# Side-chain replacements in a nanobody against glycine cleavage system H protein

An aspartate in a loop near the N-terminus marked the site on the target, bacterial glycine cleavage system H protein. The binder, a 118-residue nanobody, was modelled with its three complementarity-determining regions (CDRs) around it. All structures and binding outcomes here were predicted rather than measured.

Target sequence: MKFTDSHEWIEIESNQTGIVGVSIFAQKELGDVVYVELPTIGKQVNEGQEVAVLESTKAAADVYSPVSGTIIAVNEMLNKAPELINQSPEKDGWIFKIGLSNPAELDLLMDSTEYQAMLNGA

Starting nanobody: DVQLVESGGGLVQPGGSLRLSCVASGFTFRYRIMGWVRQAPGKGLEWVSEIRSRGHQFYADSVKGRFAISRDNAKNTLYLQMNRLKPEDTAVYYCARGEFQGTSVDYAGQGTQVTVSS

Structure prediction before any mutation:
């Protein structure tokens, strides 16, 4: 699992597909998620591009793509149960899947150790 | 210890330019969202700009097209190029380290004064 400085995670599946969500830290900061604006399947996005919006009782936050590619799936359960982002942010709370157009971009992301060090102020 | 040290402020005429610098220490600079906030006399803090670790830049509407944020990760240094300055840009400018999106700041420096006046 790789992480961004804006607190998205990406996990690679076996077919050059990445699964994307927000970290445990991000959902704690955002609070109770009540609505998710999911991206359109087939949309091409650049690394760092705004892809989805999470709305909580406290605020709204953008979800940025960790990598360049094409949106190939969305987690439709978030339409009915947006709280999955709070309950299972790094598993069942996944937001979208992306087909990578530039796999080398993964090398610029933090691993779990680097991400935790960043959160602890190192 | 986390330190953010701003410099480059001063007095400038309307339409002029200034370049602010911020030297960071005490943390892994290249992993962090960095940005600028400002406080005009008698006003609250205003978010100005931020830059992500991978270089993506964001601006308040009031400065978009006039200000350019940048970073040099090798020198642990954040910059703000301010062009076409207006009297309304008069403020103390603070270098800030972001914790979460937008205005979520966990550390700020002492600030540098920018005064735009004839």

Numbering is sequential along each chain and follows no antibody scheme. Each trial was compared with the parent sequence, meaning the best design up to that point.

## Trial 1: Y31->A

Y31 in CDR1 lay against target M110, E114 and M118 and hydrogen-bonded to E114. The Y31->A variant was predicted to be less able to bind. No reliable complex emerged, probably because a methyl group could not cover the surface that the ring had covered.

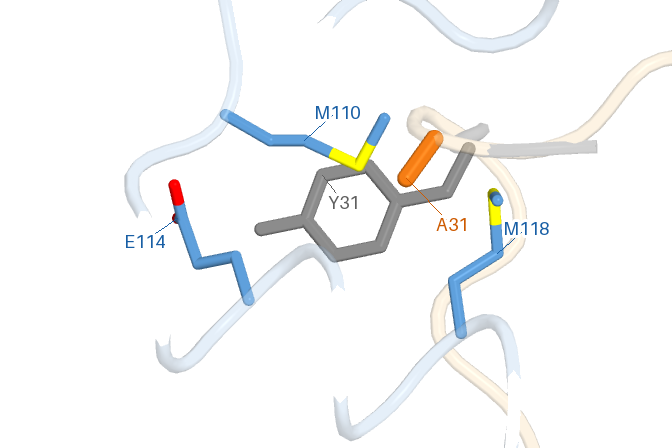
Y31->A beside target M110, E114 and M118, with the old side chain gray, the new one orange and target residues blue. In every panel, a dashed line is a polar contact in that particular model; the discussion ignores those that don't recur across predictions.

## Trial 2: Q101->G

Q101 in CDR3 touched target strand residues A61 and D62, hydrogen-bonding to the D62 backbone. In the Q101->G variant, modelled binding was weaker than in the parent sequence. Its placement was uncertain; glycine presumably gave up side-chain contact and loosened the loop.

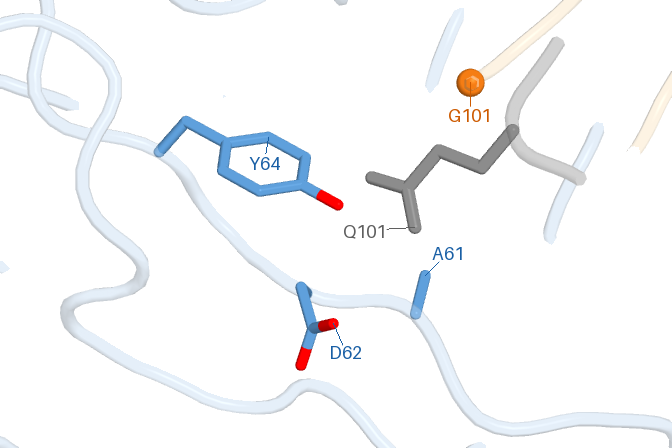
Q101->G near target A61, D62 and Y64.

## Trial 3: H56->Q

H56 in CDR2 rested on target loop residues E47 and G48, hydrogen-bonding to both the backbone and side chain of E47. H56->Q appeared in the prediction to impair binding. No dependable structure resulted. Glutamine can also form hydrogen bonds, but perhaps lacked the ring's fixed geometry.

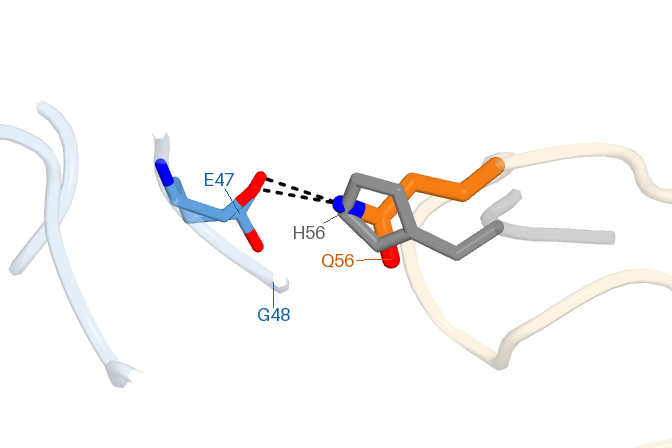
H56->Q beside target E47 and G48.

## Trial 4: H56->I/E99->V

This trial replaced H56, the partner of target E47, together with E99 in CDR3. E99 touched target F25, bonded through its backbone to H7 and lay near the like-charged E29. H56->I/E99->V yielded a binder expected to grip less firmly, with no clear docking position. Losing the histidine's hydrogen bonds may have outweighed any relief of repulsion, but neither replacement was tested alone.

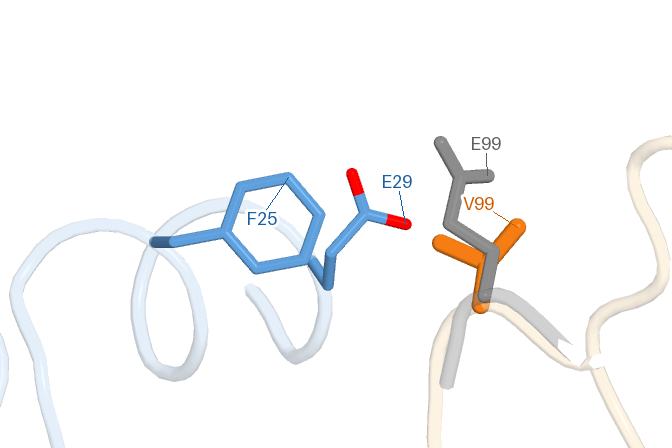
E99->V near target F25 and E29.

## Trial 5: T28->L/F100->V

T28 in CDR1 only grazed target A122, whereas F100 in CDR3 nestled among target H7, A26, E29 and A61. T28->L/F100->V reduced predicted binding, and the complex could not be modelled reliably. Valine was plausibly too short to stand in for the ring, although the leucine may also have contributed.

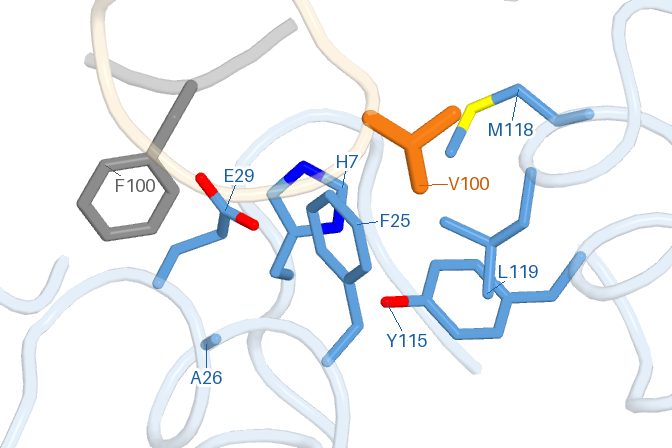
F100->V, laid onto the earlier design's pose, among target residues including H7, F25, A26 and E29.

## Trial 6: E99->Y

Binder E99, which touched target F25 and held its negative charge near E29, was now replaced alone. The E99->Y variant was predicted to be better able to bind and became the parent sequence. Y99 kept the backbone hydrogen bond to target H7 and packed against both F25 and E29. A neutral ring probably removed repulsion while fitting this helix.

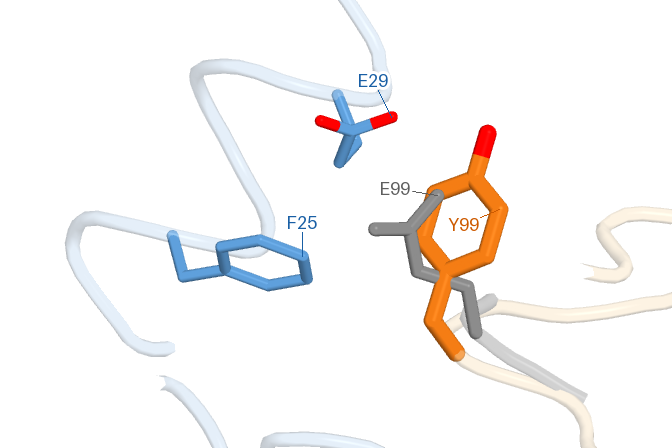
E99->Y beside target F25 and E29.

## Trial 7: F27->L

F27 in CDR1 brushed the target's terminal G121 and A122. In the F27->L variant, computed binding was weaker than in the parent sequence. L27 grazed only A122, binder R52 lost its packing against target D5, and binder F100 gained contact with target L30. The phenylalanine may have mattered mainly by supporting the shape of CDR1.

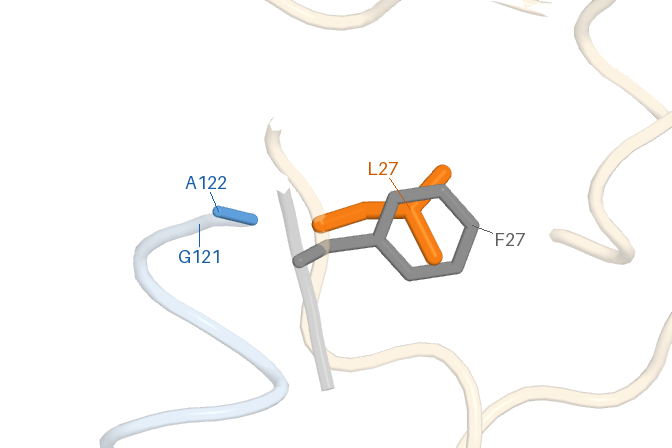
F27->L near target G121 and A122.

## Trial 8: Y31->A

Binder Y31, still against target M110, E114 and M118, was shortened again, this time with Y99 present. Y31->A appeared to impair predicted binding severely. No trustworthy arrangement was found, suggesting that the gain in CDR3 could not make up for this CDR1 contact.

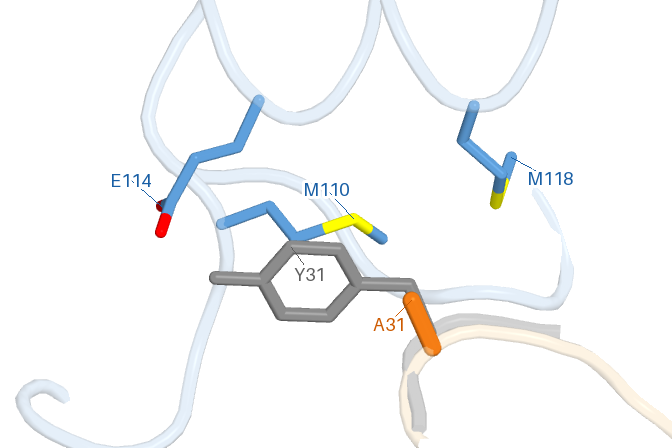
Y31->A with target M110, E114 and M118.

## Trial 9: F100->Y

Binder F100 contacted target H7, A26, E29 and A61. F100->Y yielded a binder expected to grip about as firmly as the parent sequence, which was retained. Y100 kept these contacts except E29, and binder Q101 gained contact with target Y64. The site seemed to accommodate the added hydroxyl without profiting from it.

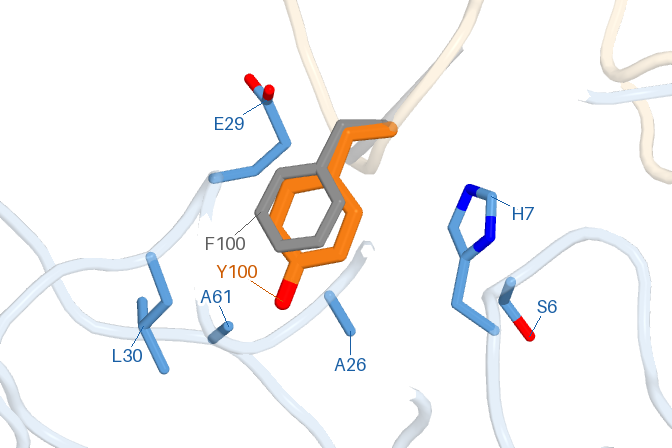
F100->Y among target residues including H7, A26, E29 and A61.

## Trial 10: R52->Y/H56->L

In CDR2, R52 lay against target D5 and Y64, while H56 hydrogen-bonded to target E47. R52->Y/H56->L sharply reduced predicted binding and left the binder without a reliable placement. Removing a positive charge and a hydrogen-bonding ring probably suited this acidic surface poorly, though their effects could not be separated.

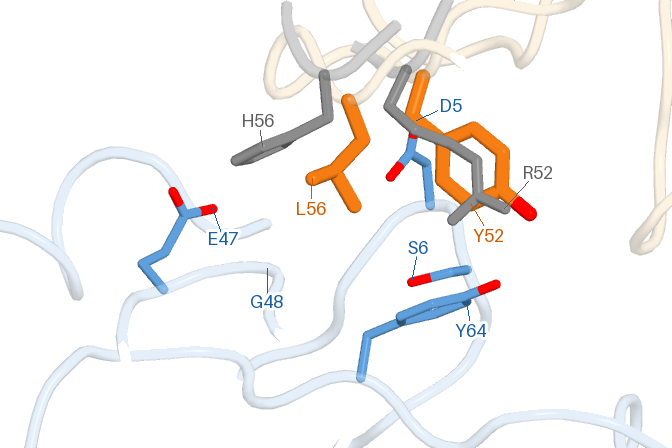
R52->Y/H56->L near target D5, S6, E47, G48 and Y64.

## Trial 11: Q101->V

Binder Q101 reached target A61 and hydrogen-bonded to the D62 backbone. The Q101->V variant was predicted to be far less able to bind. V101 touched target S6 instead of that strand. Like glycine, valine lacked the length and the amide that apparently secured the strand contact.

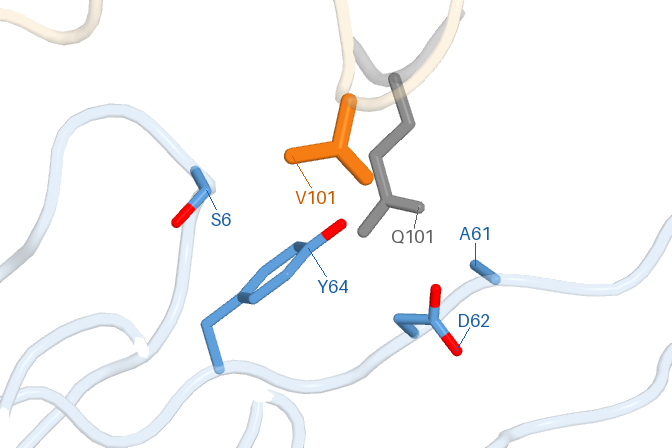
Q101->V with target S6, A61, D62 and Y64.

## Trial 12: T28->D/S53->G

Binder T28 skimmed target A122, while S53 in CDR2 hydrogen-bonded to target D5 through both backbone and side chain. In the T28->D/S53->G variant, modelled binding was much weaker, and no convincing complex formed. Loss of the serine hydroxyl was a plausible cause, as was adding negative charge near an acidic target.

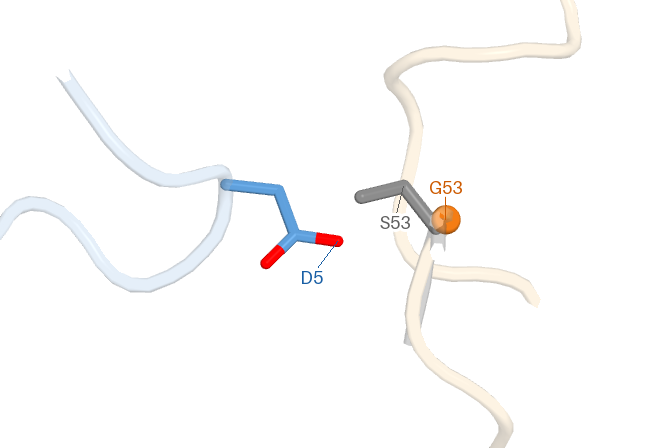
S53->G beside target D5.

## Trial 13: F100->L

The ring of binder F100 spanned target H7, A26, E29 and A61. F100->L appeared in the model to impair binding. L100 retained H7 and E29 but lost both alanines, although binder R54 gained contact with target L109. Since tyrosine had been tolerated, an aromatic ring probably filled this space better.

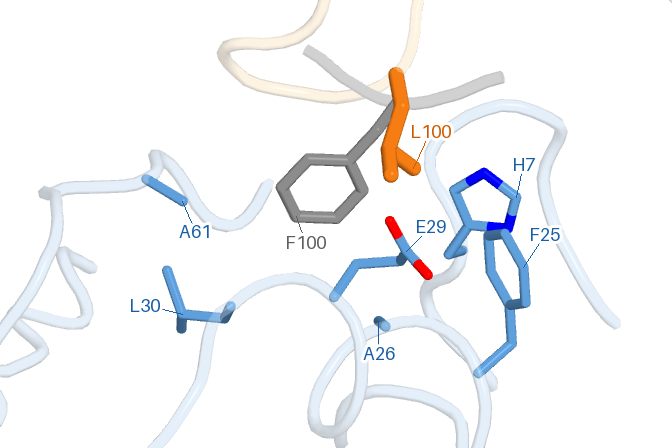
F100->L among target residues including H7, A26, E29 and A61.

## Trial 14: Y31->H/I33->M

In CDR1, Y31 covered target M110, E114 and M118, and I33 touched target D5. Y31->H/I33->M yielded a binder expected to grip far more firmly, and both replacements were carried forward.

H31 still packed against target M110 and E114, without the M118 contact or the E114 hydrogen bond. M33 touched target D5 and S6 and formed a backbone hydrogen bond to D5, while binder Y99 lost contact with target E29. Unbranched methionine may have let the loop settle closer to D5, but neither replacement could be credited alone.

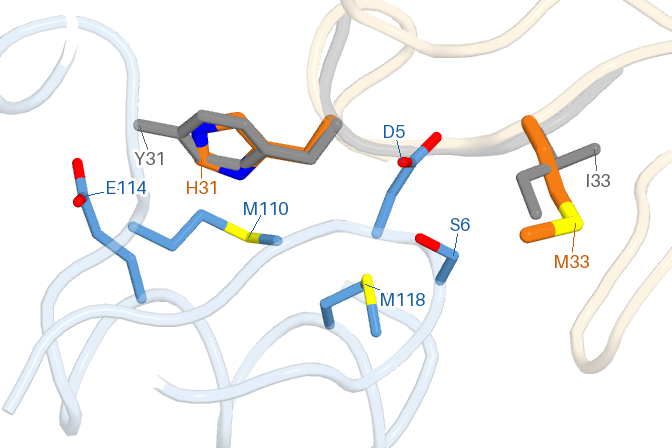
Y31->H/I33->M with target D5, S6, M110, E114 and M118.

## Trial 15: R52->M

Binder R52 lay against target D5 and Y64. R52->M greatly reduced predicted binding, leaving no dependable model of the complex. Methionine kept a long side chain but, like tyrosine earlier, carried no charge, which suggested that a positive group near D5 mattered.

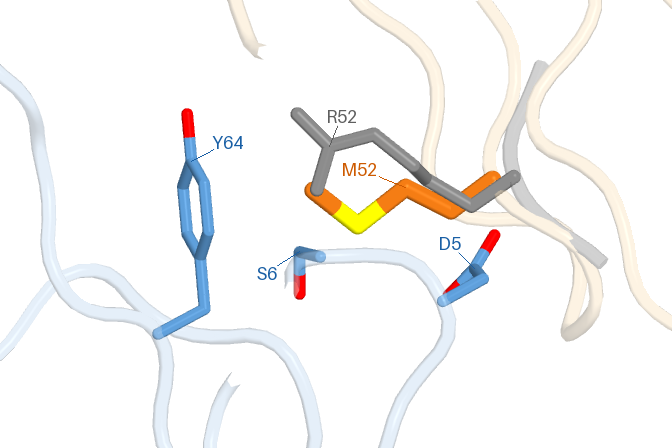
R52->M near target D5, S6 and Y64.

## Trial 16: T28->I/R54->K

Binder T28 scarcely reached target A122. R54 in CDR2 formed a salt bridge with target E47, hydrogen-bonded to the P66 backbone and touched L109. The T28->I/R54->K variant was predicted to be far less able to bind.

I28 packed against target A122 and binder Y99 regained target E29, but K54 exchanged all the arginine's contacts for packing on target L108 and a hydrogen bond to its backbone. Lysine probably could not bridge E47 and P66 as the broad guanidinium group had, though I28 may have shared the blame.

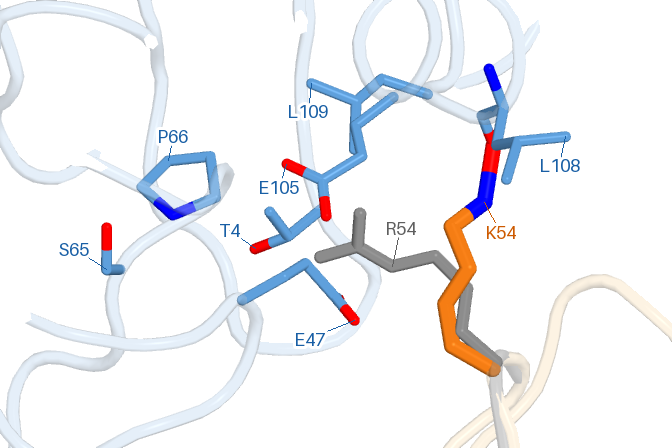
R54->K among target residues including E47, P66, L108 and L109.

## Trial 17: T103->L

T103 in CDR3 made no consistent contact with the target. In the T103->L variant, computed binding was stronger, and it became the parent sequence. L103 had no lasting target contact either, so the contacts did not explain the gain.

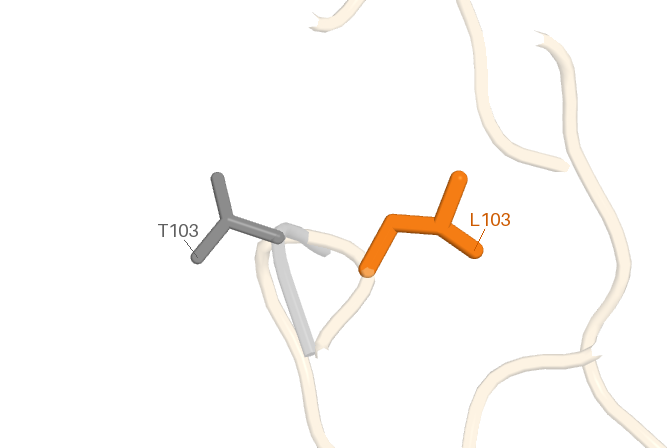
T103->L, with no target residue close enough to be drawn.

## Trial 18: M33->R/Y99->E

Binder M33 touched target D5 and S6, and binder Y99 touched target F25; their backbones hydrogen-bonded to D5 and H7, respectively. M33->R/Y99->E appeared to impair predicted binding severely, and no reliable structure resulted. Glutamate probably restored the repulsion with target E29, while arginine may have crowded the D5 loop despite its complementary charge.

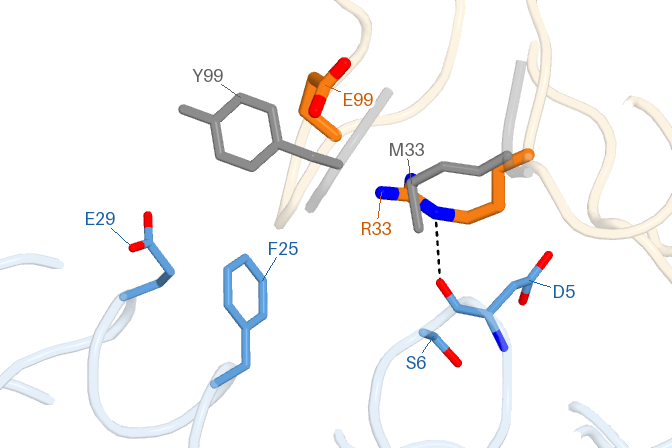
M33->R/Y99->E near target D5, S6, F25 and E29.

## The final design and what the target favored

The best design came from trial 17. It carried Y31->H/I33->M/E99->Y/T103->L and was predicted to bind far better than the starting nanobody.

Final sequence: DVQLVESGGGLVQPGGSLRLSCVASGFTFRHRMMGWVRQAPGKGLEWVSEIRSRGHQFYADSVKGRFAISRDNAKNTLYLQMNRLKPEDTAVYYCARGYFQGLSVDYAGQGTQVTVSS

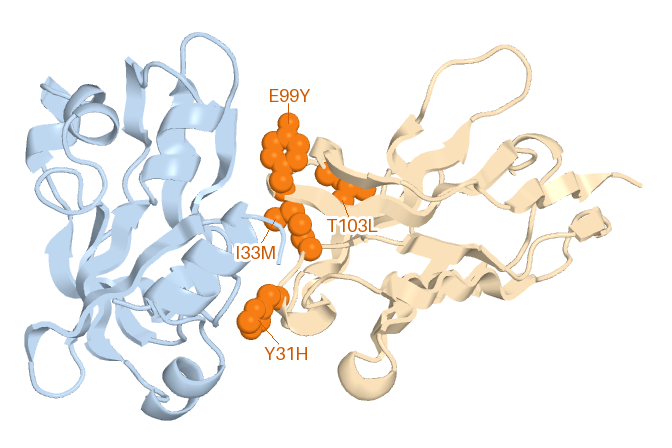
The whole final complex, with the target pale blue, the binder pale orange and side chains that differ from the start as orange spheres.

The predictions favored a polar, positively charged CDR2 facing the target's acidic loops: R52 and S53 at target D5, and R54 and H56 at target E47. Single replacements supported R52 and H56, whereas the evidence for S53 and R54 came only from pairs. In CDR1, they favored F27, a ring at position 31 against target M110 and E114, and methionine at 33 beside target D5 and S6, with H31 and M33 as the best pairing tried. Binder R32 and F58 touched target M118 and Y64, respectively, but were never varied.

In CDR3, the predictions favored neutral tyrosine at 99 against target F25, an aromatic ring at 100 by target H7 and A26, glutamine at 101 for the target's D62 backbone and, for unexplained reasons, leucine at 103. They argued against placing negative charge near target E29, exchanging interface rings for smaller aliphatic groups, and removing the charged or hydrogen-bonding side chains that met target D5, E47 and D62.